Student: The target is an AsnC family transcriptional regulator from Pseudomonadota, possibly just one domain: MSSPCVFVQIRCRPGTTYRVAEAIALKEIHSELYSTSGDWDLLMKLYIPEGADIGHFINEQLLDIPEIERSLTTLTFKAF

The starting minibinder is: GEYTLTLENPRPYSDADEYDYEGDLNGGAFFHLVFKDGLYYLYVYDEDDEEIFEEEFKTFQEAAEVLVEEFLQ

Folding the sequences together gives this model.
């Protein structure tokens, strides 16, 4: 399956969204990163590097950011 | 829908010996995808919490393909 993009929604501990966004920016993995309203604080769009395992790649990037309370990955299989 | 698969990632700095991704499927069914010892174990449960599928995969992508093809039609 050739690489459509992946979206990750991130919920941060209250008051930490800017610090989490900064930590993600330092990893240089995303094509886009936005703050959002509602139940989630950040929305990240990224493309998985060729040859990388999707679960490992995303999980390894996020596990060392302790202010992340929850995150949700949406894989896409087709662009229109 | 049939063109996306959504799952919740493991929480950071968990003390668990394994990673557990989870998500909903059609009809009240749901799944857990557990990474342990270099393999992905896919468990699917129906709306009554009964296990209806179990299989191991080498990659996340292989497990995701099964979810989409078999359970997200």

Where does it sit?

Tutor: Its first strand pairs with the target strand from S71 to L75, while its sheet and helix cover the target helix around G55, H56 and N59. Every structure and binding outcome here is predicted, not measured.

Student: What's the verdict on the first trial: T to N at position 6, N to Q at 9, R to L at 11 and Y to F at 19?

Tutor: Favourable: predicted binding improves, making this the current lead. Binder R11 sat beside target R70, like charge against like. L11 instead nestles against target L62, I68 and R70. Binder Q9 reaches target N59, F19 spreads over target G55 and H56, and N6 keeps the hydrogen bond to target T74. Relieved repulsion plausibly helps, but no substitution is tested alone.

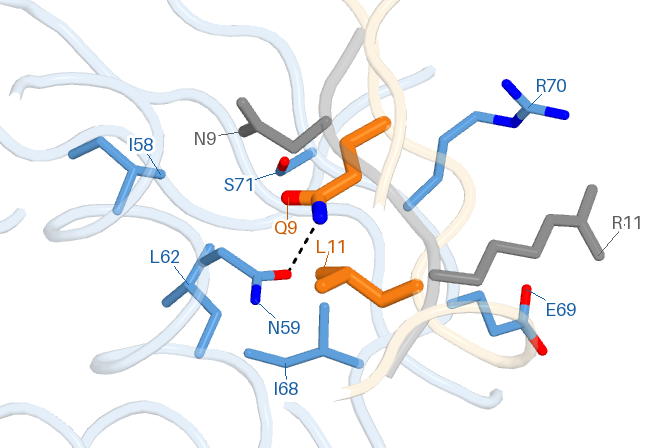
N to Q at 9 and R to L at 11, old side chains gray and new orange, with target residues including N59, L62 and R70 in blue. In every panel, a dashed line is a polar contact in that particular model; the discussion ignores those that don't recur across predictions.

Student: Explain what F to D at position 35 does.

Tutor: It severely impairs predicted binding, leaving no reliable pose. The lost ring lay against target H56, and a carboxylate may be unwelcome near target D53.

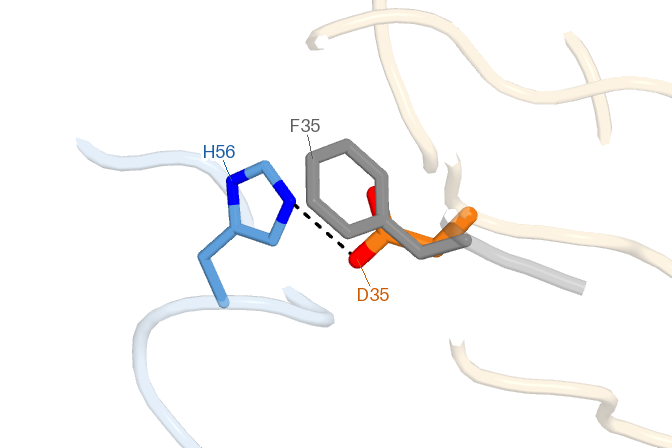
F to D at 35, with target H56.

Student: Before I order N to T at position 6, Q to N at 9, F to Y at 19 and F to I at 60, do they hurt?

Tutor: Yes, predicted binding suffers badly. The first three restore starting residues, and binder position 9 loses its bond to target N59. Binder F60, in the helix, touched target D53, I54, G55 and L75; isoleucine keeps only I54, perhaps underfilling that space.

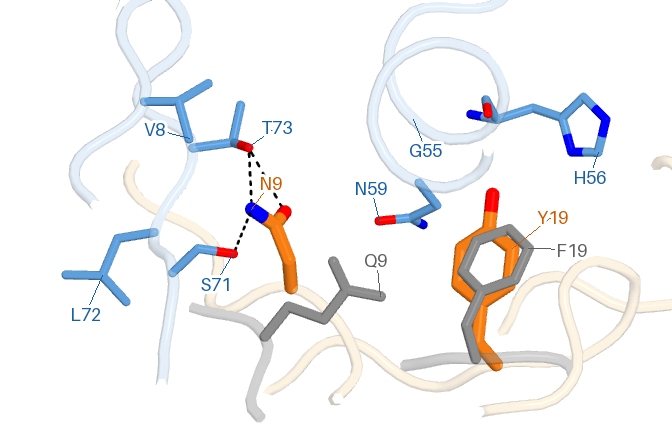
Q to N at 9 and F to Y at 19, with target H56, N59, S71 and T73.

Student: Say whether P to L at position 10 raises binding.

Tutor: It doesn't; predicted binding drops sharply, with no dependable pose. Proline only grazed target E69 and R70, so contacts don't explain this.

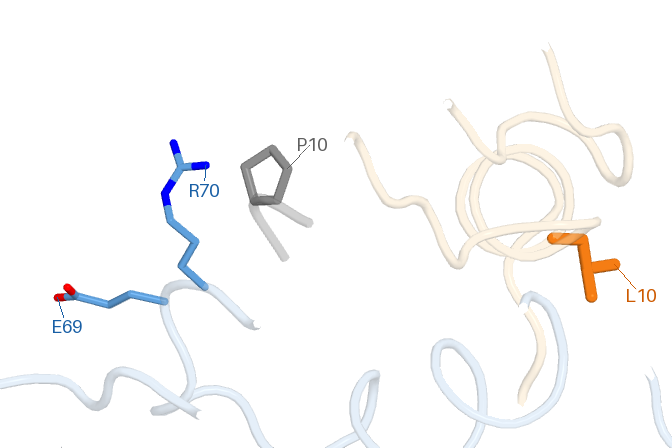
P to L at 10, overlaid on the earlier pose, with target E69 and R70.

Student: With E to V at position 8 and F to Q at 19, is the binder stronger or weaker?

Tutor: Much weaker in the prediction, with no settled placement. Valine cannot make binder E8's salt bridge to target R70, and glutamine lacks the ring that covered the target helix. Either could matter.

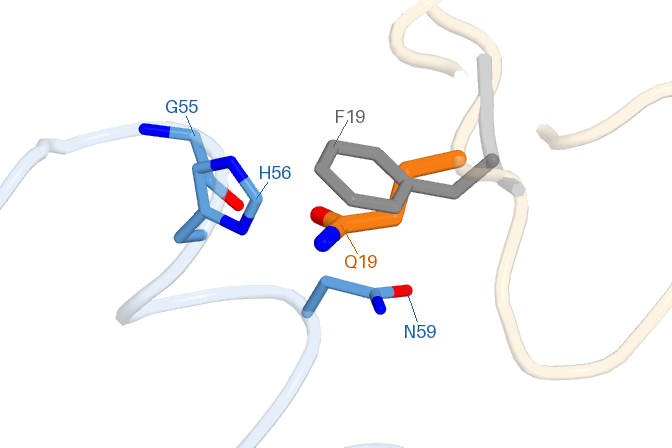
F to Q at 19, overlaid on the earlier pose, with target G55, H56 and N59.

Student: How does N to H at position 6, D to E at 15, Y to K at 21 and A to D at 64 compare with the current lead?

Tutor: It falls far short in predicted affinity, and its pose is uncertain. Binder Y21's ring on target G55 is gone, and new charges at 21 and 64 may be costly to bury, though blame can't be assigned.

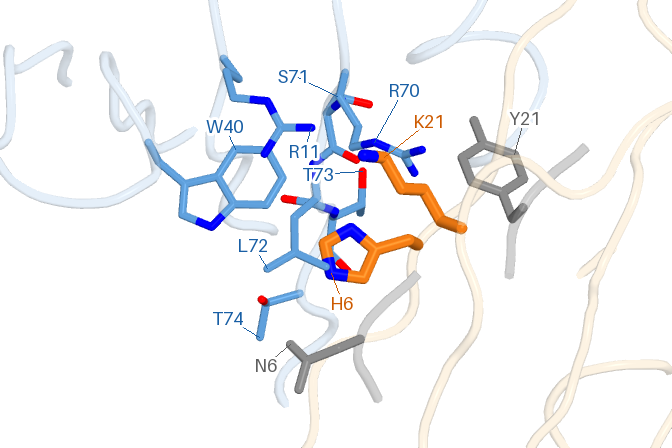
Y to K at 21 and N to H at 6, overlaid on the earlier pose, with target R70 through T74.

Student: What's the verdict on G to S at position 1 and Y to F at 21?

Tutor: Favourable: modelled binding improves, and both carry forward. Binder position 1 makes no lasting contact either way. F21 stays on target G55 without tyrosine's backbone hydrogen bond, suggesting that bond is dispensable.

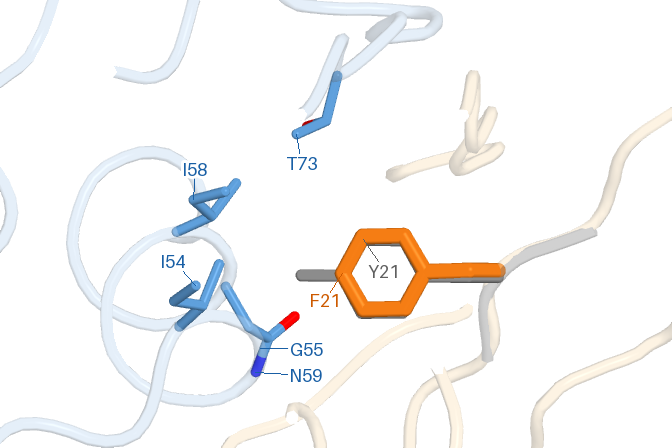
Y to F at 21, with target G55, I58 and N59.

Student: Explain the effect of Y to I at position 3 with S to Y at 14.

Tutor: It impairs predicted binding. Binder Y3 rested on target K78 and F80 and paired with F77's backbone; isoleucine merely brushes F77, probably loosening that end. Binder position 14 remains peripheral.

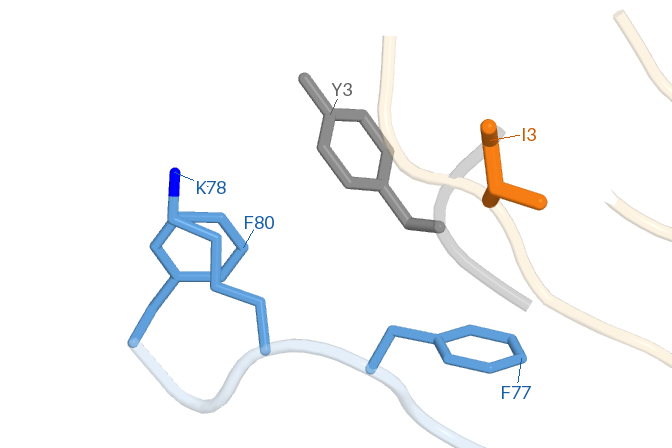
Y to I at 3, with target F77, K78 and F80.

Student: Would E to I at position 2, Q to E at 9, D to S at 15 and F to L at 19 hurt?

Tutor: Yes, predicted binding suffers greatly, and no convincing pose emerges. Binder Q9, D15 and F19 all met target N59, so disturbing them together may undo that patch.

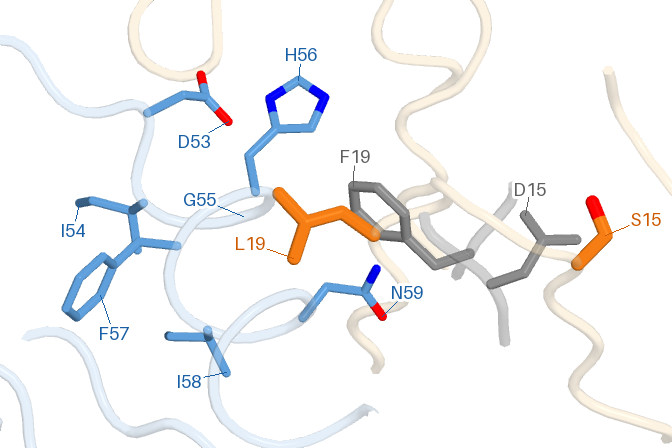
F to L at 19 and D to S at 15, overlaid on the earlier pose, with target G55, H56 and N59.

Student: Does D to T at position 15 raise binding?

Tutor: It does in the prediction, giving a new lead. This loop residue keeps its backbone bond to target N59, and binder Q61 gains one to target A52's backbone. Shedding charge might help, but the local contacts offer no clear reason.

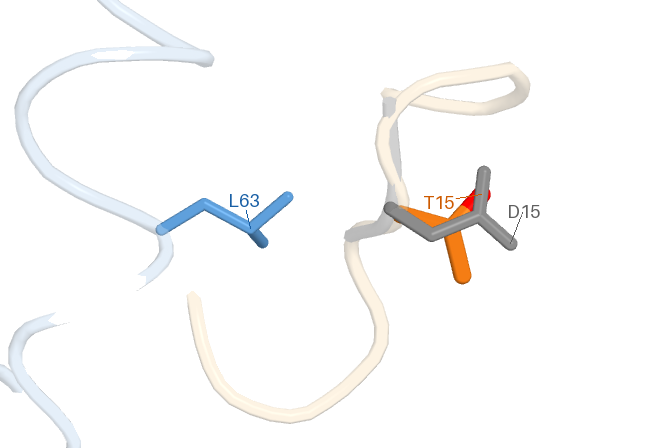
D to T at 15, with target L63.

Student: Stronger or weaker with Q to H at position 9 and F to Q at 60?

Tutor: Weaker, as modelled. Binder H9 still bonds to target N59, but Q60 loses target L75, and neighbouring binder Q61 lets go of target A52 and I54. That points toward the missing ring, without isolating it.

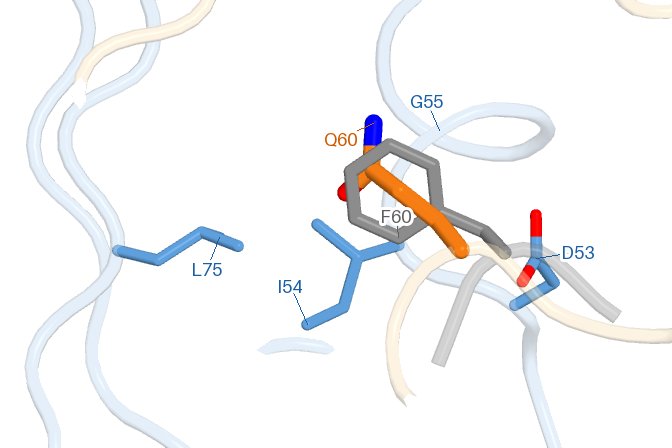
F to Q at 60, with target D53, I54, G55 and L75.

Student: How does P to N at position 10 with P to G at 12 compare?

Tutor: It outperforms the current lead in predicted affinity and replaces it. Binder N10 leans on target R70, G12 mostly withdraws from target E69, and L11 adds target L63 and E69. A freer backbone may let the leucine settle. Given the leucine result at 10, the particular replacement seems to matter.

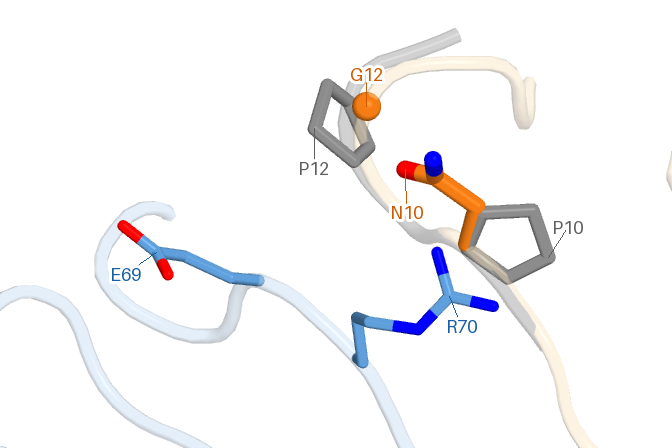
P to N at 10 and P to G at 12, with target E69 and R70.

Student: What's the verdict on Y to E at position 3 and A to V at 16?

Tutor: Strongly unfavourable: predicted binding is much weaker, without a trustworthy pose. Binder A16 hardly touched the target, so I suspect the lost ring against target K78 and F80, though valine could crowd the loop.

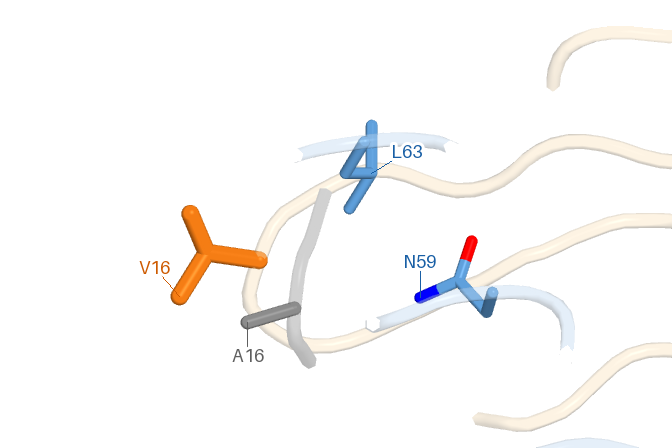
A to V at 16, overlaid on the earlier pose, with target N59 and L63.

Student: Explain what F to K at position 35 and A to G at 64 do.

Tutor: They leave predicted binding about unchanged, so the current lead stays. Binder K35 only skims target H56, while binder E65 picks up target M1. The ring at 35 appears optional here, so aspartate's earlier trouble may reflect its charge.

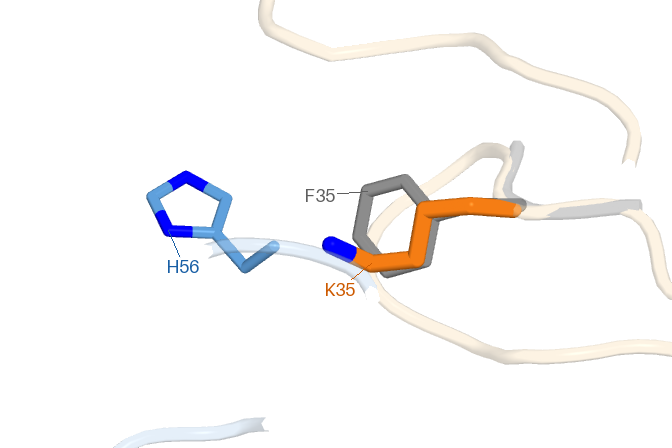
F to K at 35, with target H56.

Student: Does F to Q at position 21 hurt?

Tutor: Yes, predicted binding suffers. Glutamine loses the contact with target G55, and binder Y3 slips off target K78 and F80. Glycine leaves an exposed stretch of helix that a flat ring probably covers better.

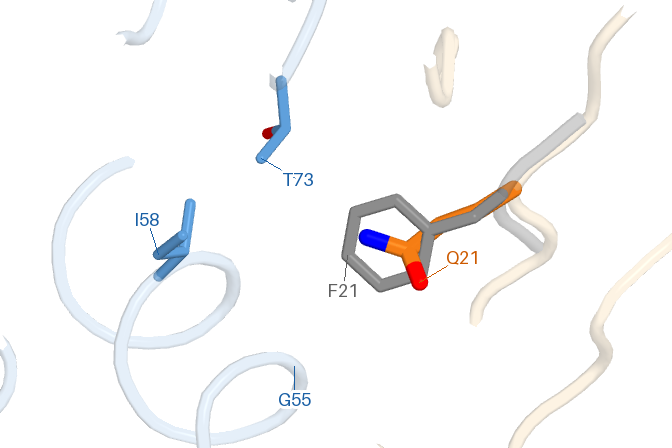
F to Q at 21, with target G55, I58 and T73.

Student: Say whether F to Y at both positions 19 and 21 raises binding.

Tutor: It doesn't; predicted binding is flat, and the phenylalanines stay. Both rings keep their packing, with Y19 adding hydrogen bonding to target H56, and Y21 to the target backbone at G55 and N59. That may only repay the cost of stripping water from the hydroxyls.

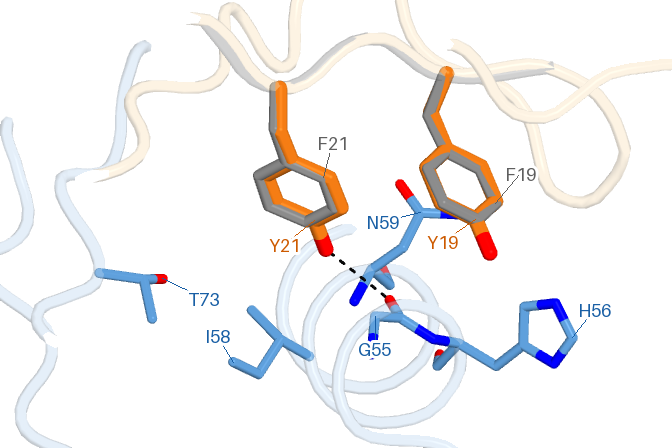
F to Y at 19 and 21, with target G55, H56 and N59.

Student: Is A to M at position 64 stronger or weaker?

Tutor: Neither; it's predicted about on par and isn't kept. Alanine scarcely reached target L75, whereas methionine packs against it and target M1, apparently to little benefit.

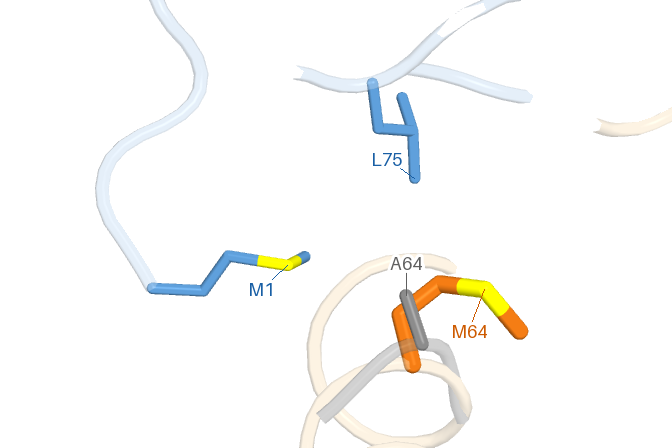
A to M at 64, with target M1 and L75.

Student: How does F to L at position 19 with F to T at 21 compare?

Tutor: It falls far short in predicted affinity, with no credible pose. Both rings over target G55 disappear, and smaller side chains presumably can't cover that surface.

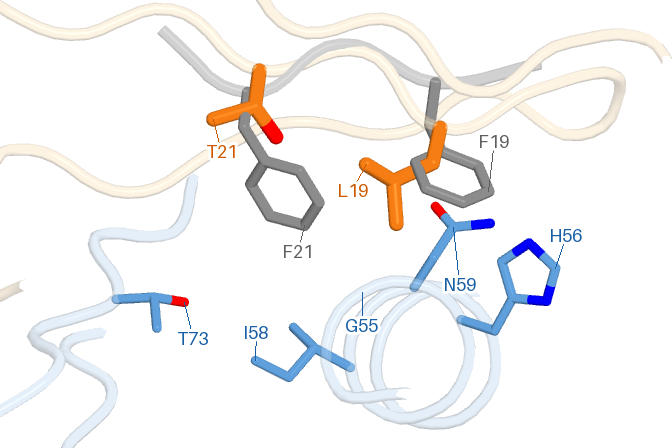
F to L at 19 and F to T at 21, overlaid on the earlier pose, with target G55, H56 and N59.

Student: Which design is best overall?

Tutor: The lead from the twelfth trial, predicted to bind far better than the start, with a confidently modelled interface: SEYTLNLEQNLGYSTADEFDFEGDLNGGAFFHLVFKDGLYYLYVYDEDDEEIFEEEFKTFQEAAEVLVEEFLQ

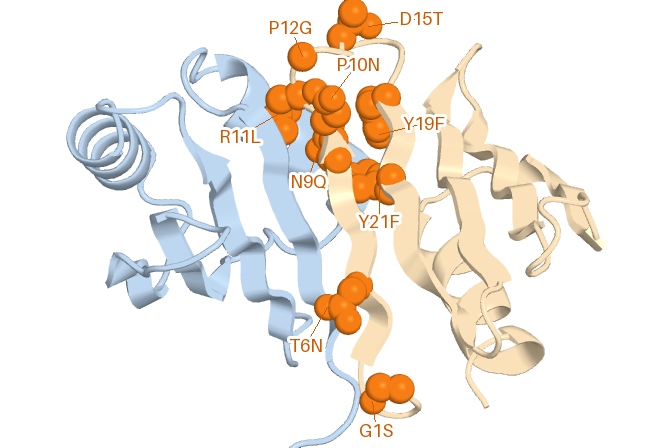
The final complex, target pale blue and binder pale orange, with side chains that differ from the start as orange spheres.

Student: What does this target want from a binder?

Tutor: The predictions favour a strand paired along target E69 to F77, with an aromatic at binder position 3 against target K78 and F80. Near target R70, they favour glutamate at binder position 8 and leucine rather than arginine at 11, which also reaches target L62, L63 and I68. On the target helix, they favour rings at binder positions 19, 21 and 60, with glutamine at 9 and threonine at 15 meeting target N59. Asparagine at binder position 10 with glycine at 12 suits the turn out of the strand.

They disfavour aspartate at 35, leucine at 10, and non-aromatic replacements at 3, 19, 21 and 60, though of those four only 21 is tested alone. Hydroxyls on the rings at 19 and 21, or more bulk at 64, bring no predicted gain.